# A helical minibinder against a streptococcal restriction endonuclease

The target is a restriction endonuclease from Streptococcus, and the sequence shown may represent a single domain.

Target sequence: MDIGIRADGMTTSDFENFAIEIVKKKFKDNSLHGFKEGKDDGIDGIDDIASPSLVIQAKRWQVTKNHTTAVKLLKEEIDKIALTKEKDGWEADFNYVIITSMGLSPAGLKEIRDYADKIIPNAIPNDDYIIFSSTLTTLSQQKAYRDIFMNYGLLEKDITNVLKNGSIISVVGKTTVEIMEPF

The binder is a 72-residue miniprotein.

Starting sequence: SKKENYRLVLKFRIFAYQYEDDKVDDVLKEILKKEDEGVDIDEKEIEKIVKKHLKGDADKFLKAFREYLKEN

Folding the sequences together gives this model.
């Protein structure tokens, strides 16, 4: 099941909180936190406001959003974080995570990666730092992330649970069989 | 200075990315190409590139950009 489709029902705030939980787990950065609404400057999450090691941007977009427009807007966010780095005097290297509910084509992913390498060099060292709909779908299938997806209502419905309810009737029938057991 | 020009080009791109206009996209493409070539793009070069692609609409666009700079 495509997590991007399920995320269409989320508020922007819910998606940002979800994104922070995903990134905290994935990058093992428990200091990562969000903000109340206000000036964004390309930051939805940060681990240390004075000298960050990890900064995140979360974009919940409708699955129908134009892909070219989405890539353009992500490049704008990269420019905003570059300007914030300049303005706030961040001297240490930081990593930048982009997380979106939308799908990205291979060409779109490459375009974003190349842009980031130019504008904020070393901030996106590999594809693990760009989390999009297929990435989220893959993570939703992993035990380590299950509780996060469940807490935000994004977990795919388990058809096996319906069959297990039939099998629970069969297990109750097994209890009935135990009662009838010879024995 | 180079640092001032770097910040100016960043602000220009942030401003210009908000537009859904093919001529503005052409301005952005040329700016990014010149940056790849190592050109130090100042305000005069931005104006030149904008006038090249937006022609009669350039003055209005540049006025809007200067208003943007007052707040950013």
């Amino acid at each position: 099941m495509d997590i991007g489709i399920r995320a269409d029902g989320m508020t922007t705030s819910d998606f940002e909180n979800f994104a922070i939980e995903i990134v905290k787990k994935k990058f093992k950065d428990n200091s990562l936190h969000g903000f109340k609404e206000g000036k964004d400057d390309g930051i939805d999450g940060i681990d240390d406001i004075a000298s960050p090691s990890l900064v995140i941007q979360a974009k919940r977009w409708q699955v129908t959003k134009n892909h070219t427009t989405a890539v353009k807007l992500l490049k704008e966010e990269i420019d905003k974080i570059a300007l914030t780095k300049e303005k706030d005097g961040w001297e240490a290297d930081f990593n930048y995570v982009i997380i979106t509910s939308m799908g990205l084509s291979p060409a779109g992913l490459k375009e974003i990666r190349d842009y980031a390498d130019k504008i904020i060099p070393n901030a996106i060292p590999n594809d693990d730092y760009i989390i999009f709909s297929s990435t989220l779908t893959t993570l939703s299938q992993q035990k380590a992330y299950r509780d996060i997806f469940m807490n935000y209502g994004l977990l795919e419905k388990d058809i096996t649970n319906v069959l297990k309810n039939g099998s629970i009737i069969s297990v109750v029938g097994k209890t009935t069989v135990e009662i009838m057991e010879p024995f | 200075s180079k640092k001032e020009n770097y910040r100016l080009v960043l602000k220009f791109r942030i401003f210009a990315y908000q537009y859904e206009d093919d001529k503005v996209d052409d301005v952005l493409k040329e700016i990014l190409k010149k940056e790849d070539e190592g050109v130090d793009i100042d305000e005069k070069e931005i104006e030149k590139i904008v006038k090249k692609h937006l022609k009669g609409d350039a003055d209005k666009f540049l006025k809007a950009f200067r208003e943007y700079l007052k707040e950013n």

The site is a helical surface, where the target's Ala82, Leu83, Tyr115 and Ile119 lie among charged residues such as Lys75, Glu76, Asp79, Glu86 and Lys118. The binder approaches it with its first two helices. Every structure and outcome here is computed, and none has been confirmed by experiment. Each step alters the incumbent, the best design so far, and is judged against it.

## The second helix

The first step, L32E, is predicted to be tolerated, with essentially no change. The binder's Leu32 rests against the target's Tyr115 and hydrogen-bonds through its backbone to Lys118. Glutamate exchanges these contacts for a salt bridge to Lys118, while the binder's Tyr6 and Tyr17 gain hydrogen bonds to the target. Gains and losses seem to cancel, and the starting design stays.

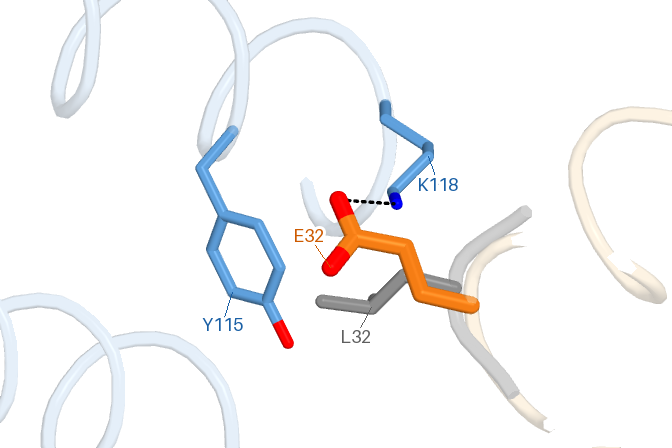
L32E beside the target's Tyr115 and Lys118, with the old side chain gray, the new one orange and target residues blue. Only one of the repeated predictions is pictured each time, with dashes for its possible hydrogen bonds; the discussion ignores those that don't recur across predictions.

K23G, in the same helix, is computed to be favorable. Neither lysine nor glycine makes steady contact with the target, so the contacts offer no explanation. This variant becomes the incumbent.

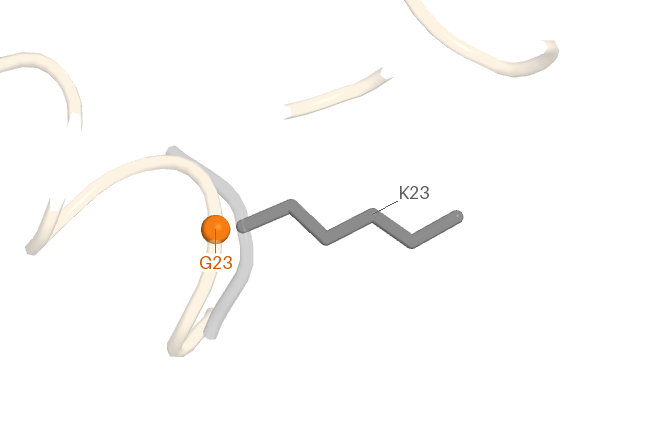
K23G, with no target residue close enough to draw.

## Contacts along both helices

With R7M, L10A and E71N together, predicted binding is far weaker, and the binder can no longer be placed reliably. In the first helix, Arg7 touches the target's Leu83 and pairs with Glu86, while Leu10 lies against Asp79, Ala82 and Leu83. Methionine cannot form a salt bridge, and alanine probably leaves a hollow. Position 71 has no steady contact, but no substitution can be blamed individually. The set is discarded.

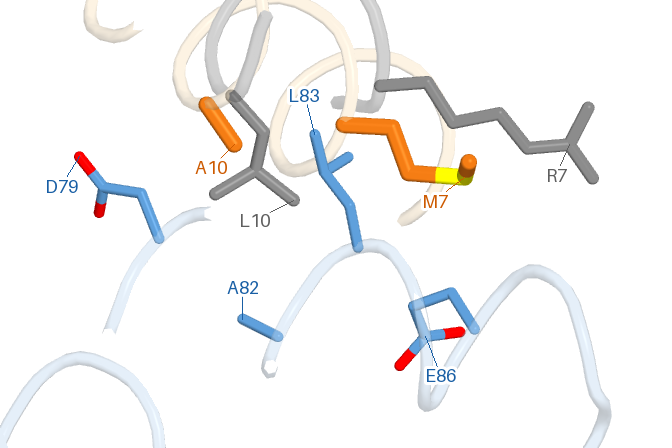
L10A and R7M with the target's Asp79, Ala82, Leu83 and Glu86.

L32E, now on the Gly23 background, is computed to be unfavorable. Glutamate again trades leucine's contacts for a salt bridge to the target's Lys118. This time the binder's Tyr17 also loses its hydrogen bond to Tyr115, which may tip the balance. Leu32 remains.

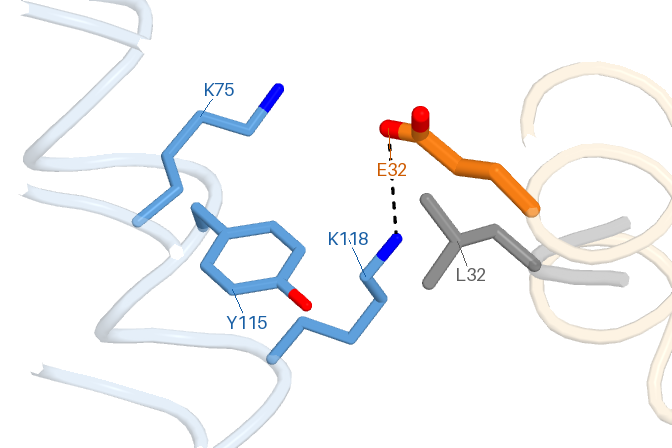
L32E with the target's Lys75, Tyr115 and Lys118.

The combination Y17E, L32Y and E71Y is predicted to be severely damaging and yields no dependable complex. In the incumbent, the binder's Tyr17 spreads across the target's Lys72, Lys75, Glu76 and Tyr115. Glutamate removes that ring and brings negative charge toward Glu76. A bulkier residue 32 could also crowd Tyr115, and the outlying change at 71 cannot be assessed separately. None is kept.

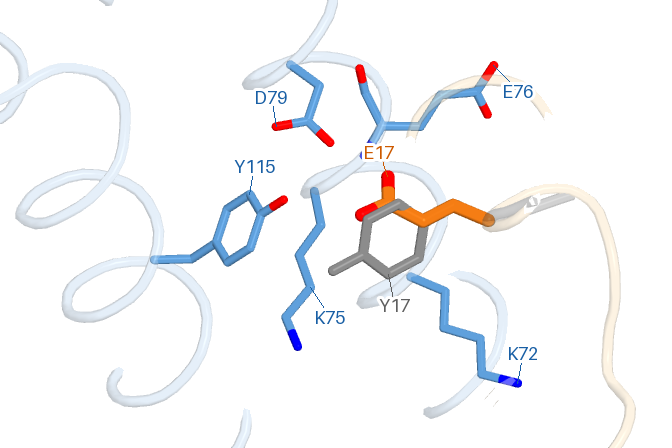
Y17E, laid onto the earlier design's pose, with the target's Lys72, Lys75, Glu76, Asp79 and Tyr115.

After I14L, predicted binding is weaker. From the first helix, Ile14 reaches the target's Glu76, Asp79, Lys80 and Leu83, whereas leucine holds only Asp79 and Lys80. The binder's Arg7 also slips off Leu83. Since these side chains are isomers, the position of the branch probably matters more than hydrophobicity. Isoleucine stays.

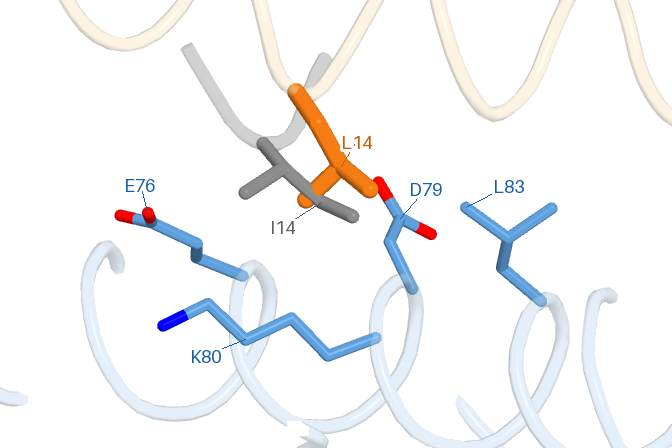
I14L with the target's Glu76, Asp79, Lys80 and Leu83.

K11R, Q18I and L32D are jointly computed to be highly unfavorable, leaving the binding position uncertain. The binder's Lys11 leans on the target's Leu83, and Gln18 only grazes Glu76. Aspartate at 32 puts a short, charged group where leucine covers Tyr115, a plausible cost, although either companion may contribute. The incumbent is unchanged.

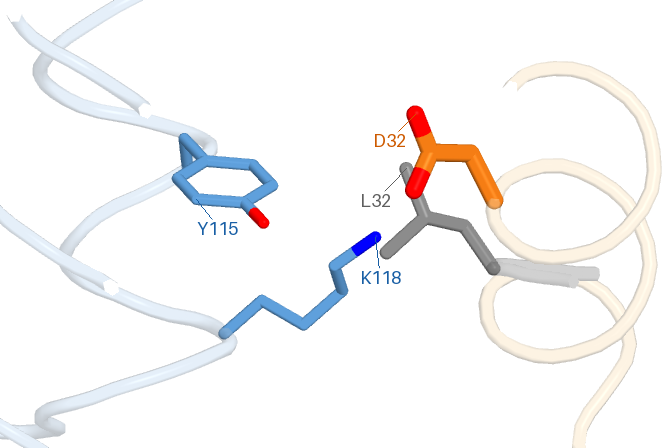
L32D with the target's Tyr115 and Lys118.

D36M alone is predicted to be very damaging, and no reliable docking emerges. The binder's Asp36, in the second helix, forms a salt bridge with the target's Lys118, which neutral methionine cannot do. In this background the pairing may help fix the helix in place, and aspartate is retained.

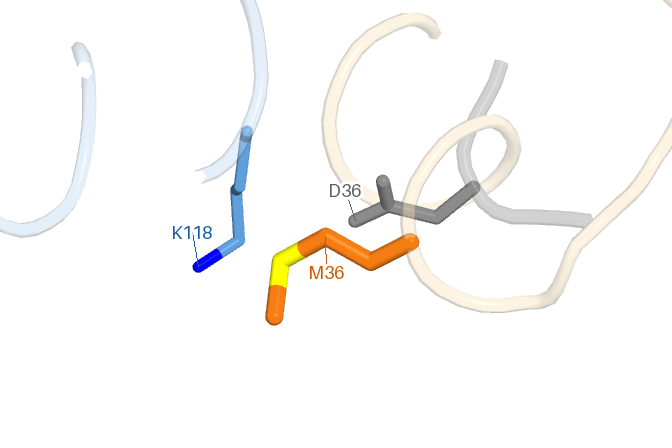
D36M beside the target's Lys118.

## Charge around the site

Predicted binding is much weaker with K3E, Y17R and Q18M, and the complex is poorly defined. The binder's Lys3 pairs with the target's Glu86, so reversing its charge probably turns attraction into repulsion. Arginine at 17 replaces an aromatic ring with a positive charge near the target's Lys72 and Lys75, while position 18 has little contact to lose. Their separate effects are unknown, and all are dropped.

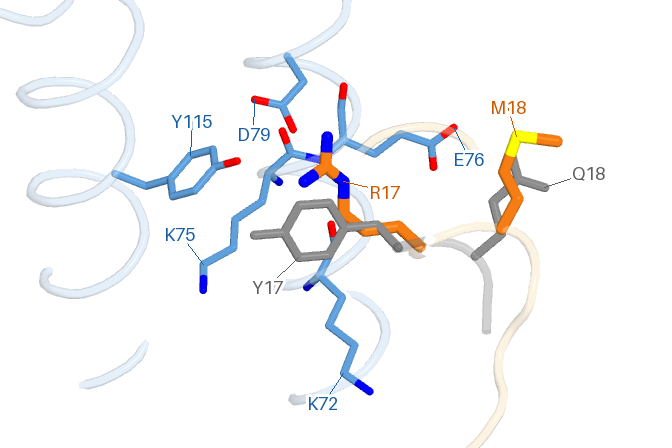
Y17R and Q18M, laid onto the earlier design's pose, with the target's Lys72, Lys75, Glu76, Asp79 and Tyr115.

Y17R with L32E and D57E is computed to be strongly unfavorable, again without a trustworthy placement. The binder's Tyr17 and Leu32 both touch the target's Tyr115, so replacing both with charged residues may leave that ring poorly covered. Asp57, in the fourth helix, makes no steady contact. The Gly23 design remains the incumbent.

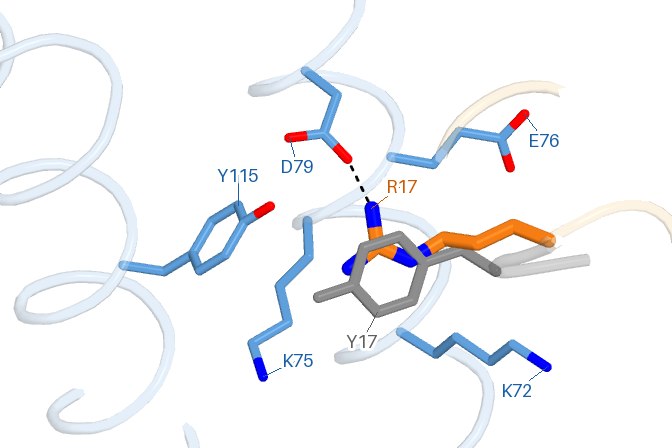
Y17R with the target's Lys72, Lys75, Glu76, Asp79 and Tyr115.

## The fourth helix and the Tyr115 region

Y68W is predicted to be advantageous. Neither aromatic residue at this fourth-helix position steadily touches the target. The larger ring might alter the binder's internal packing, but the contacts do not account for the gain. Trp68 joins Gly23 in the incumbent.

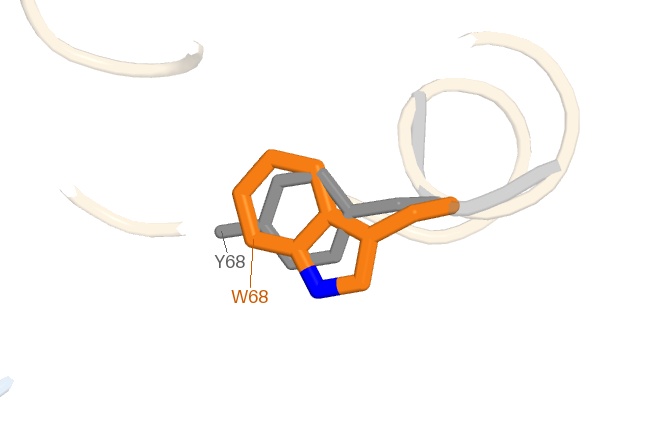
Y68W, with no target residue close enough to draw.

When L32E is made in this background, predicted binding is far weaker. Glutamate gives up leucine's contacts with the target's Tyr115 and Lys118, and now pairs with Lys75 while approaching the like-charged Glu111. Lost packing and repulsion may outweigh the new salt bridge, so Leu32 is kept. The cost of this substitution evidently depends on the rest of the binder.

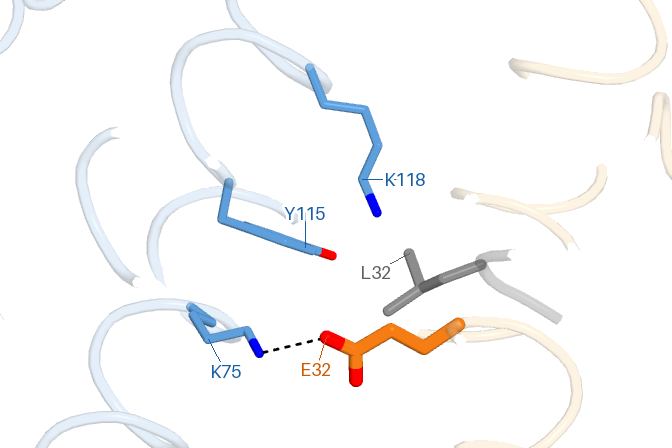
L32E among the target's Lys75, Tyr115 and Lys118.

Taken together, L32E, D36M and K51R are computed to be favorable. The binder's Glu32 again pairs with the target's Lys75 and sits near Glu111, but now also touches Tyr115. Met36 replaces aspartate's salt bridge by lying along the target's Asp114, Tyr115 and Lys118. Position 51, in the third helix, has no steady contact before or after.

L32E and D36M each fare poorly alone, so they may complement one another, with methionine supplying the nonpolar cover that leucine gives up. This remains an inference, because K51R accompanies them and the lone D36M lacks Trp68. All three enter the incumbent.

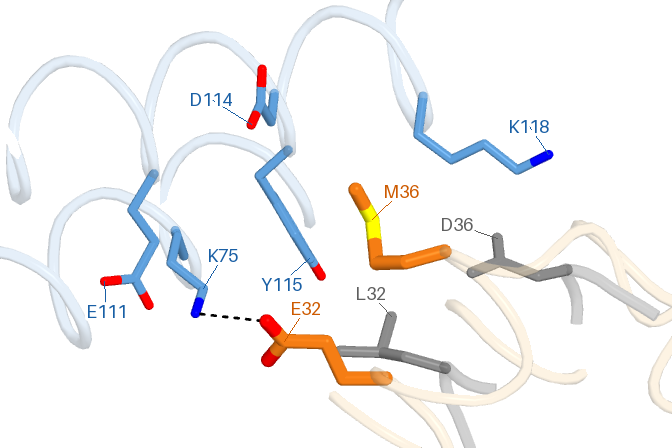
L32E and D36M with the target's Lys75, Glu111, Asp114, Tyr115 and Lys118.

## The first helix and its neighbors

R7I, D25F and E35T bring stronger predicted binding. The binder's Ile7 still touches the target's Glu86, though without arginine's salt bridge. Phe25 gives up aspartate's pairing with the target's Lys72 and finds no steady partner, and position 35 only skims Lys118 and Ile119 with either side chain. The contacts leave the gain unexplained, but suggest that both salt bridges are dispensable here. All three substitutions are carried forward.

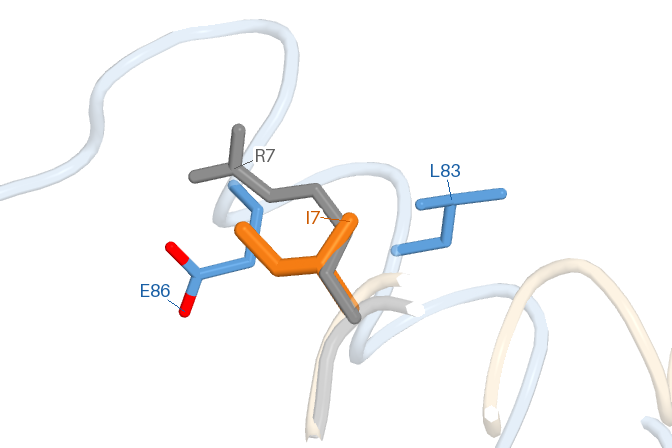
R7I with the target's Leu83 and Glu86.

The set L10N, R13K and Y17F is predicted to be highly damaging, with no well-defined complex. Asparagine brings a polar amide to where the binder's Leu10 meets the target's Ala82 and Leu83. Lysine keeps the charge of Arg13 but lacks the guanidinium group that can engage both Asp79 and Tyr115. Phenylalanine lacks the hydroxyl available to Tyr17 for hydrogen bonding to Asp79. Any of these losses could matter, and the incumbent stands.

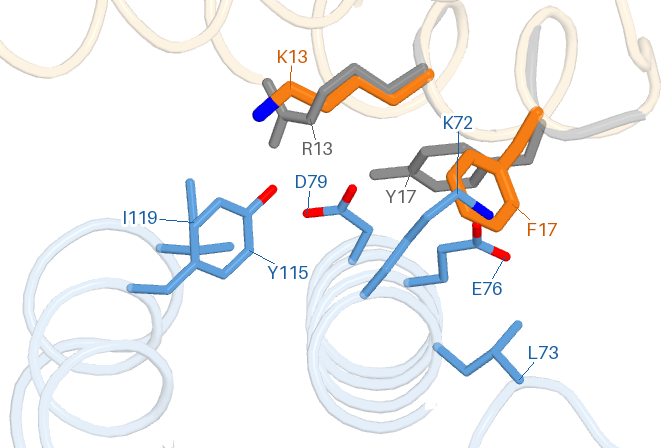
Y17F and R13K, laid onto the earlier design's pose, with the target's Lys72, Leu73, Glu76, Asp79, Tyr115 and Ile119.

## The interface as a whole

The best design carries R7I, K23G, D25F, L32E, E35T, D36M, K51R and Y68W. Its predicted binding is far stronger than that of the starting design, and its interface is modelled with confidence.

Final sequence: SKKENYILVLKFRIFAYQYEDDGVFDVLKEIEKKTMEGVDIDEKEIEKIVRKHLKGDADKFLKAFREWLKEN

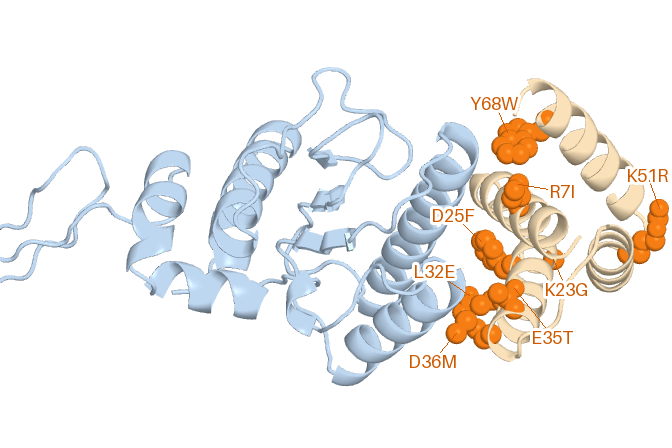
The final complex, with the target pale blue, the binder pale orange and side chains that differ from the start as orange spheres.

The predictions favor a first helix that sets nonpolar side chains against the target's Leu83 and its neighbors: leucine at 10 and isoleucine, rather than leucine, at 14, with the stem of Lys11 alongside. Around them, the binder's Lys3 pairs with Glu86, Arg13 engages Asp79 and Tyr115, and Tyr17 lies across Glu76 and hydrogen-bonds to Asp79. The binder's Tyr6 and Asn72 add hydrogen bonds involving the backbone, to the target's Ile119 and Lys87 respectively.

On the second helix, the predictions favor nonpolar cover for the target's Tyr115, either from Leu32 with Asp36 pairing to Lys118 or, in the best design, from Met36 with Glu32 pairing to Lys75. Gly23 and Trp68 help without steady target contact.

The computed results argue against making only half of the exchange at 32 and 36. They also caution against a small or polar residue at 10, an acid at 3, and replacing Arg13 or Tyr17, although those changes are seen only in combination with others.